# Shaping a minibinder for a bacterial kinase inhibitor

A phenylalanine sits in one loop of this bacterial kinase inhibitor, its large aromatic side chain flanked by a small serine and a glycine. The protein was the target for a 63-residue minibinder.

Target sequence: MVRQTFSAAILSLAFFATQAQAAEFSLSSPDLHNGGILAGAQVANSFGCSGQNISPALTWSDAPEGTKSFAVSLYDPDAPTGSGFWHWVMFNIPADVTALQAGISPEAGAPAGAVQSRADAGYSGFLGACPPEGQTHTYVFTVTALDTAKLDLDSTASGALIGFMTNAHALAKASISVRYGR

Starting binder: MRSFPNLDQEELERKARELIEEYGDDPMMLYIKMQQLVRENGDEFSKESAEYFEELWDEWKSR

Folding the sequences together gives this model.
């Protein structure tokens, strides 16, 4: 009689061995604590919020080979708009740039060649967190490594359009998620 | 306060106050509606625009 016993252990060991760790594209900040509460510096200074409206310092490392530019964003997926709220979007960051200083404005501090979208803030630059009273929202800072040197978009492109284009060119993403409520 | 060359200032303020009466308890919706108001009339929304509308909203809140 034919025996139909198969050893599953051999297949499991083979797949485990192929998952050895490599350096991962990562994002860090002295101003942000992943899984933590957003500091008042990055809270809006308008519409009932009393923060400082200062963009955080960001540092990223271990970008994949072939990276030709970066994009950075702040996104609130919890905003009741049907499509979240894009607080900050910057793209065409040169491949030799691996950090942003705190306090980038529409007029100063962005790397040469980078473009800040008006996003959902309505003007180019950082708009800090300001969820409705009684709500706590998630705020996601993301850096994306891109396989193209330049997206052919300007500051009038929406966060959604830029998101579509960055996803089409993404080699890797790294994020810090924080929460804020008032 | 006069960043809206394509809108009459009195008409802009009237429309802004109507939006504040309707959406004043929802600052995010108000912010979005103010951007729409400015752009529907061919103007650029700016940081100065946002500051102007916040002044009107603060007045309304203080009544």

All structures and binding outcomes here were predicted by computation, and none was measured. Each variant was built on the best design so far, the incumbent, and compared with it. Substitutions always refer to the binder. The first incumbent was the starting design, which the model could not place reliably on the target.

## 1. F45M

F45M underperformed in silico and was dropped. It exchanged an aromatic ring in a binder loop for a flexible, sulfur-containing side chain. Neither design had a dependable placement, so contacts could not explain the decline.

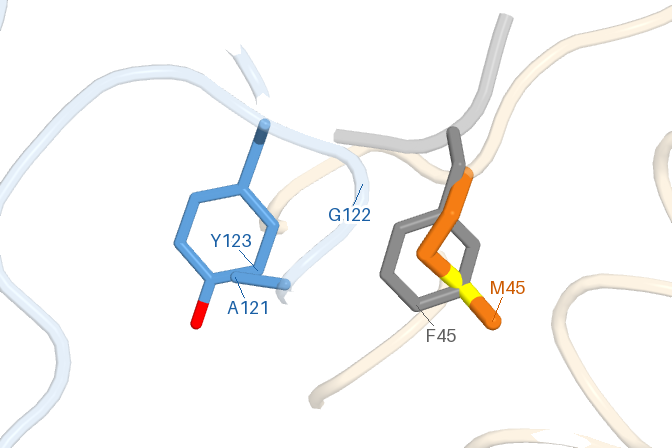
F45M is shown with target A121, G122 and Y123, with the old side chain gray, the new one orange and the target's residues blue. Dashes in these pictures mark polar contacts in a single prediction; some don't hold up in repeat predictions, and the text doesn't count them.

## 2. Q35L

Q35L, in helix 2, was computed to be unfavorable. Leucine is close to glutamine in size but cannot form side-chain hydrogen bonds. With the binding geometry still unresolved, the loss could not be tied to a target partner, and Q35 stayed.

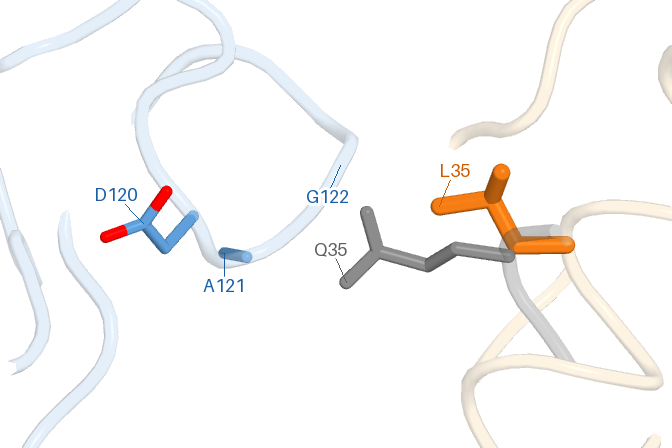
Q35L is shown with target D120, A121 and G122.

## 3. E54Y

E54Y left the prediction essentially unchanged. Replacing an acid in helix 3 with a large aromatic side chain did not settle the binder into a trustworthy position, and the starting design remained the incumbent.

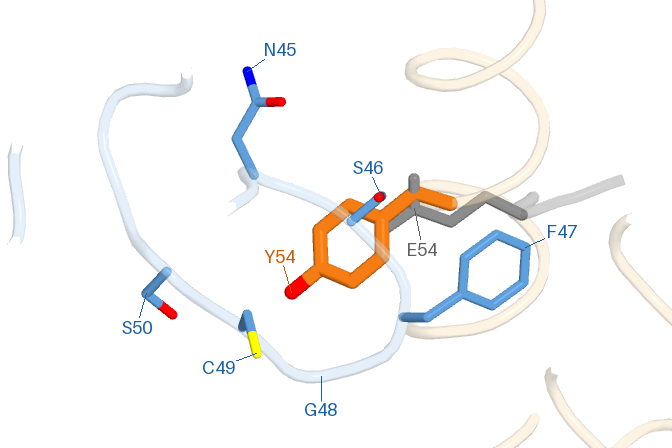
E54Y is shown with the target stretch from N45 to S50.

## 4. F45K+E54L

The pair F45K+E54L made the binder less likely to bind, by the model. It added a positive charge to the loop and made position 54 hydrophobic. The complex remained uncertain, neither substitution could be blamed individually, and both were discarded.

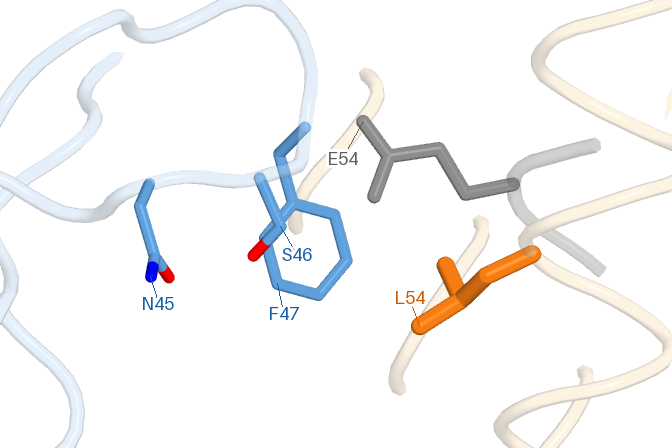
E54L is shown with target N45, S46 and F47.

## 5. E54D

With E54D, the modelled interface improved, and the variant became the incumbent. The binder now adopted a credible position, in which D54 lay against target S46 and F47 and hydrogen-bonded to the backbone of F47.

Aspartate keeps the charge of glutamate but is one methylene shorter. Since glutamate, tyrosine and leucine had not produced a defined complex, a short hydrogen-bond acceptor probably suited this loop best.

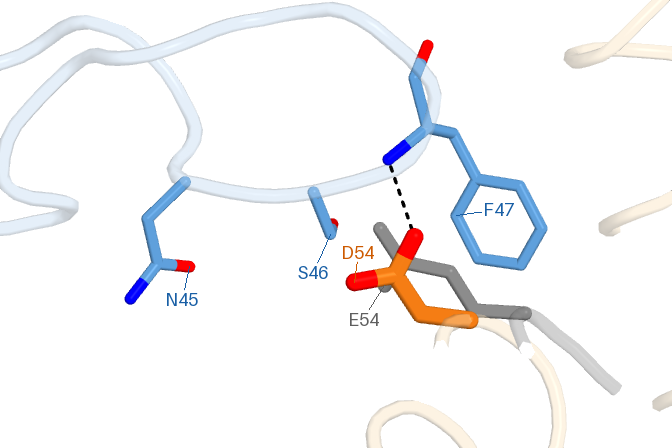
E54D is shown with target N45, S46 and F47.

## 6. Y31F

Y31F was computed to be strongly unfavorable. In helix 2, Y31 had contacted target F47, A121 and L127 and formed a hydrogen bond to the backbone of A121. With phenylalanine, the model could no longer place the binder reliably.

Only the hydroxyl had been removed, which suggested that this position needed a polar tip as well as a ring. Y31 was retained.

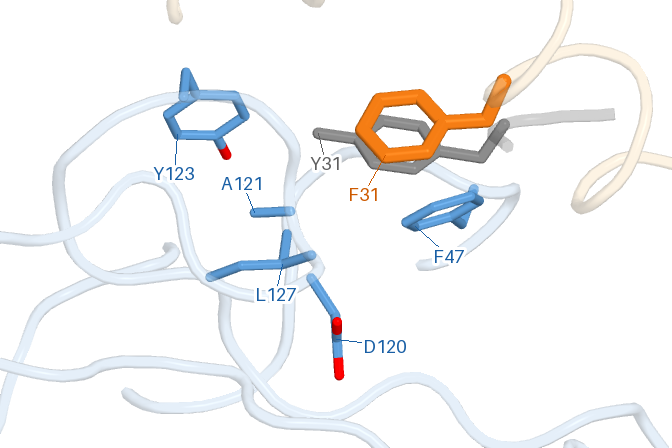
Y31F is shown with target F47, D120, A121, Y123 and L127.

## 7. M28P+K47L

M28P+K47L underperformed by a wide margin in silico. Binder M28, early in helix 2, had rested against target P80 and F85, while binder K47, in helix 3, had leaned on target Y123. The variant had no well-defined arrangement on the target.

Proline restricts the backbone and leucine removes a charge, but the experiment in the model could not separate the two effects. The incumbent stood.

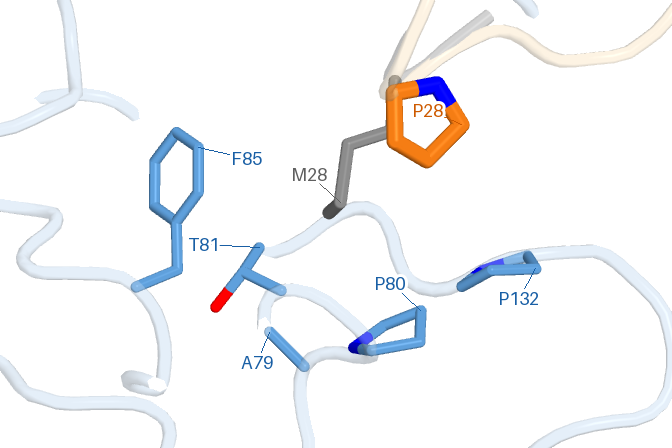
M28P is shown with target A79, P80, T81, F85 and P132, with the variant laid onto the earlier design's pose.

## 8. M28F+R39H

Under M28F+R39H, the modelled interface deteriorated sharply and the binder's placement became uncertain. Besides the contacts of M28, the pair disturbed those of binder R39 in helix 2, which had hydrogen-bonded to the backbone of target G122 and lain against target R118 despite their shared positive charge.

Phenylalanine may have been too bulky, or histidine too short to reach G122. Neither was kept.

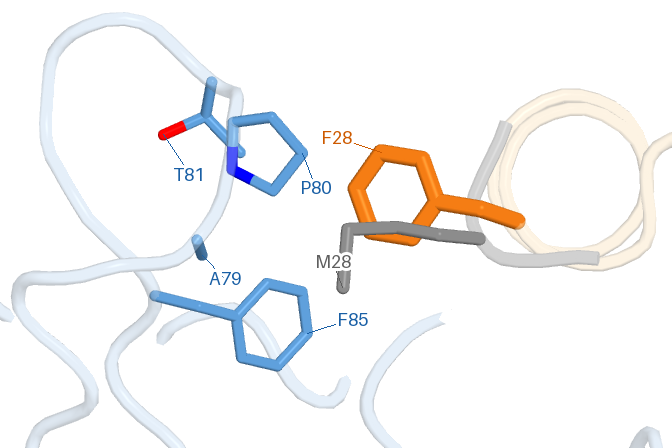
M28F is shown with target A79, P80, T81 and F85.

## 9. M34L

M34L was computed to be favorable and was carried forward. M34 in helix 2 had made no consistent contact with the target, whereas L34 reached target F47. Binder P27 lost its own contact with that residue.

Leucine is branched and less flexible than methionine, so it plausibly offered the phenylalanine a firmer hydrophobic surface.

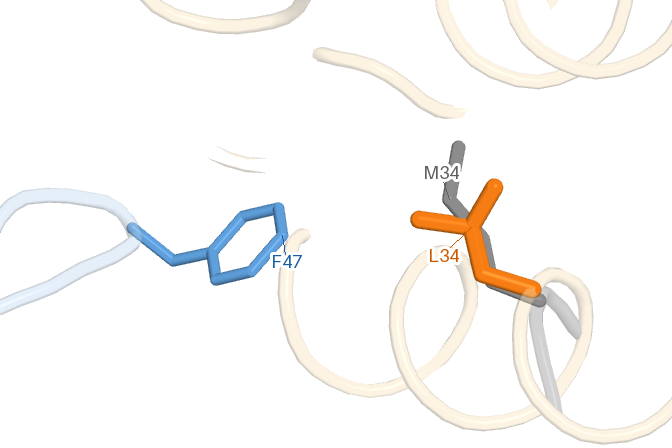
M34L is shown with target F47.

## 10. D26N+K47L

D26N+K47L outperformed the incumbent in silico and replaced it. Position 26, in the loop before helix 2, did not engage the target consistently as either aspartate or asparagine. Binder L47 touched target Y123, as the lysine had.

The contacts therefore did not explain the gain. Leucine may suit a tyrosine ring better, but neither substitution was tested alone. The result did show that K47L, part of the unsuccessful pair in variant 7, could be accommodated.

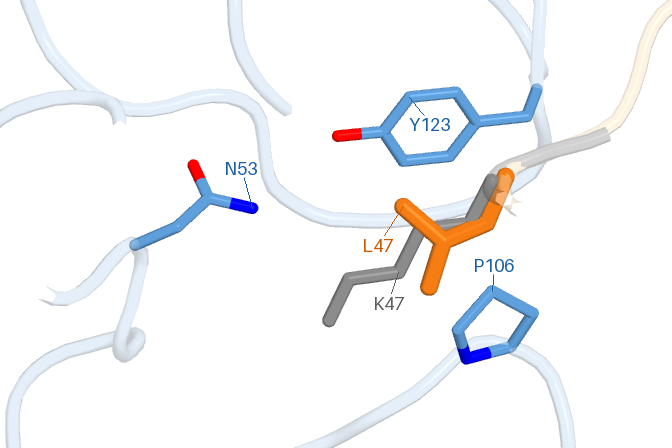
K47L is shown with target N53, P106 and Y123.

## 11. Q35K+R39Q

Q35K+R39Q was far less likely to bind, by the model, and was rejected. Binder Q35 had hydrogen-bonded to the backbone of target D120 and touched G122, while R39 had bonded to the backbone of G122. The variant could not be positioned with any certainty.

Removing the arginine beside target R118 might have eased repulsion, but any such benefit was outweighed. Altering two neighboring backbone hydrogen bonds at once was a plausible cause.

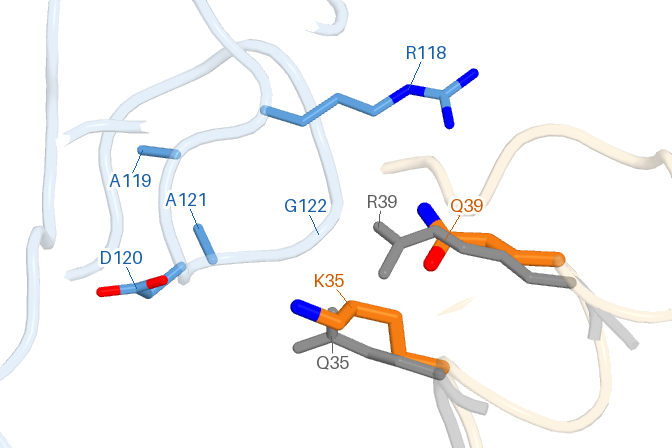
Q35K and R39Q are shown with target R118, A119, D120, A121 and G122.

## 12. M28P

M28P, now made alone, improved the modelled interface and joined the incumbent. M28 had been touching target P80, and P28 instead met A79 and F85. Nearby, binder N26 gained a hydrogen bond to the backbone of P80, and P27 contacted target F47 and C130. Binder Y31 lost its hydrogen bond to A121, so that particular bond was dispensable here.

Proline is well tolerated in the first turn of a helix and may have seated this end more closely. Yet variant 7 had also contained P28 and L47. It lacked only L34 and N26, so the value of the proline apparently depended on one or both of them.

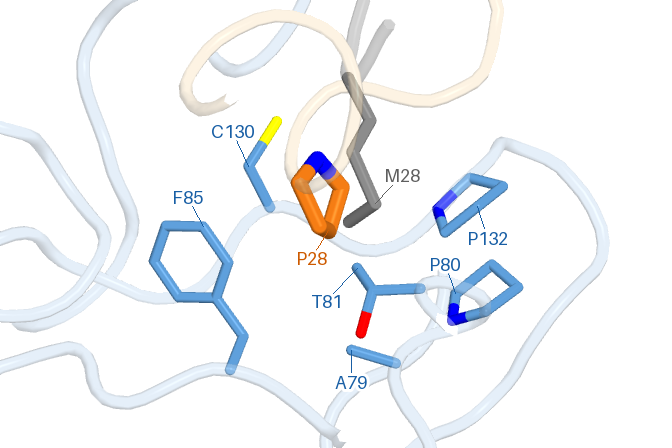
M28P is shown with target A79, P80, T81, F85, C130 and P132.

## 13. I32T

The prediction for I32T was markedly unfavorable. I32 in helix 2 had nestled against target T81 and F85, but T32 kept no lasting contact. The hydrogen bond from binder N26 to target P80 also disappeared.

Threonine is branched like isoleucine, but smaller and polar. It probably could not cover this hydrophobic patch, and its introduction seemed to loosen the neighboring loop too. I32 stayed.

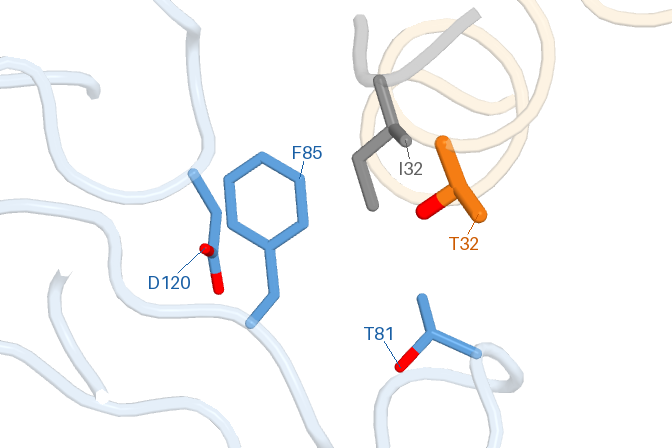
I32T is shown with target T81, F85 and D120.

## 14. R2F+A50V

R2F+A50V made the binder more likely to bind, by the model, and both were kept. Position 2, in the N-terminal loop, stayed out of regular contact with the target. In helix 3, A50 had only grazed target F47 and Y123, whereas V50 sat against Y123. Binder L47 also gained contact with target P106, while Y31 stopped touching A121.

The two extra methyl groups of valine may have filled space beside the tyrosine, although an indirect contribution from R2F could not be excluded.

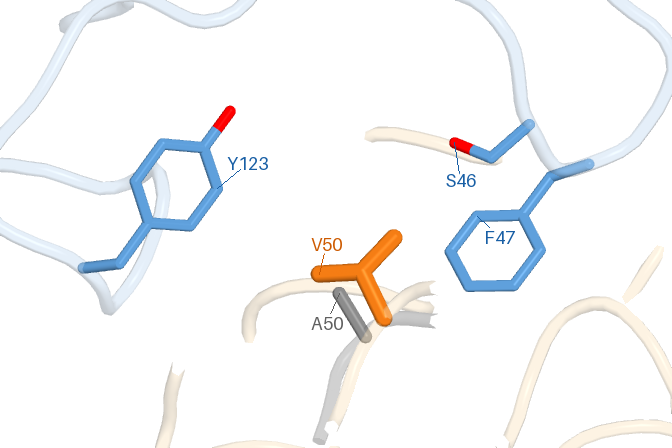
A50V is shown with target S46, F47 and Y123.

## 15. L30K

L30K caused the modelled interface to deteriorate severely and was discarded. L30 in helix 2 had been one of several binder residues around target F47, and with lysine the binder no longer had a reliable placement.

Burying a charged amine is costly when no partner compensates for the lost water. That cost probably made lysine a poor match for this hydrophobic cluster.

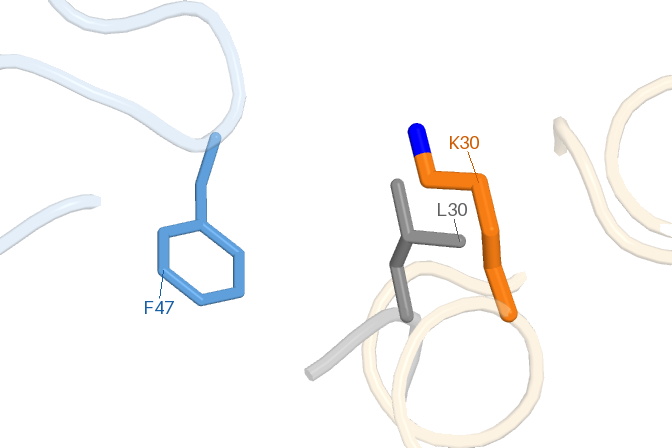
L30K is shown with target F47.

## 16. Q35N

Q35N performed about as well as the incumbent in silico, so Q35 was left in place. Like glutamine, asparagine hydrogen-bonded to the backbone of target D120 and touched G122.

The shared amide seemed to matter more than side-chain length. This agreed with the decline seen for Q35L, although that comparison had involved poorly defined complexes.

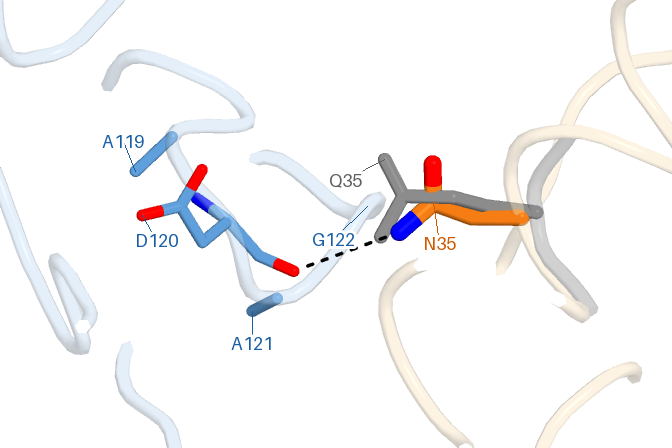
Q35N is shown with target A119, D120, A121 and G122.

## 17. Q35A+L47E

Q35A+L47E was computed to be highly unfavorable, and the incumbent was retained. Alanine removed the amide that had bonded to target D120. Glutamate put a negative charge where binder L47 had met target P106 and Y123.

The model lost any clear placement for the binder. Either substitution offered a reasonable explanation, and their shares could not be separated.

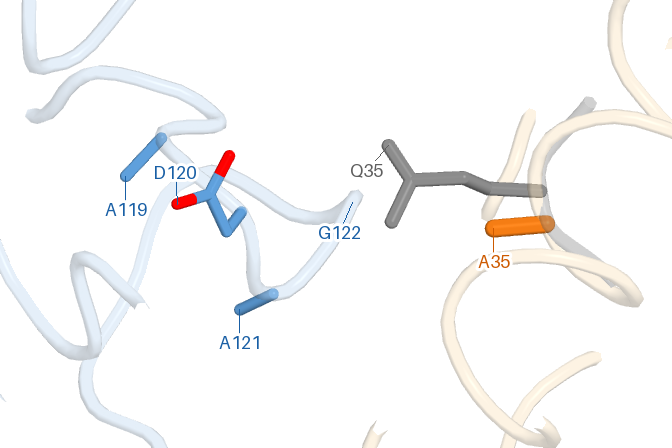
Q35A is shown with target A119, D120, A121 and G122, with the variant laid onto the earlier design's pose.

## The resulting design

The best design was variant 14, which carried R2F+D26N+M28P+M34L+K47L+A50V+E54D. It far outperformed the starting design in silico, and its interface was predicted with confidence.

Final binder: MFSFPNLDQEELERKARELIEEYGDNPPMLYIKLQQLVRENGDEFSLESVEYFDELWDEWKSR

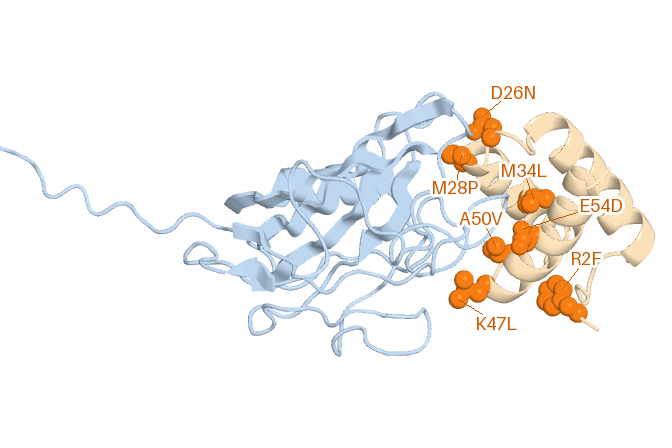
The whole final complex is shown with the target pale blue, the binder pale orange and the side chains that differ from the start as orange spheres.

## What this target wants from a binder

The predictions favored a largely hydrophobic cradle for target F47, built from binder P27, L30, Y31, L34, F53 and W57. At its edge, they favored a short acid at position 54 that bonded to the backbone of F47. Position 31 did best as tyrosine, which in the final model hydrogen-bonded to target S46 and also touched F85 and L127.

Two flanking patches also favored nonpolar side chains. Binder P28, M29 and I32 covered the region of target A79, T81 and F85, with N26 bonding to the backbone of P80, though the proline helped only once L34 and N26 were present. Binder L47 and V50 lay against target Y123, and binder F45 touched the adjacent G122.

Along the backbone of target D120 and G122, the model favored an amide at position 35, either glutamine or asparagine. Arginine was the safer choice at 39, although it was only ever replaced alongside another substitution.

The predictions argued against a lysine at 30, a small polar residue at 32 and removal of the hydroxyl at 31. With less certainty, they also argued against an acid at 47, a large aromatic at 28 and loss of the amide at 35.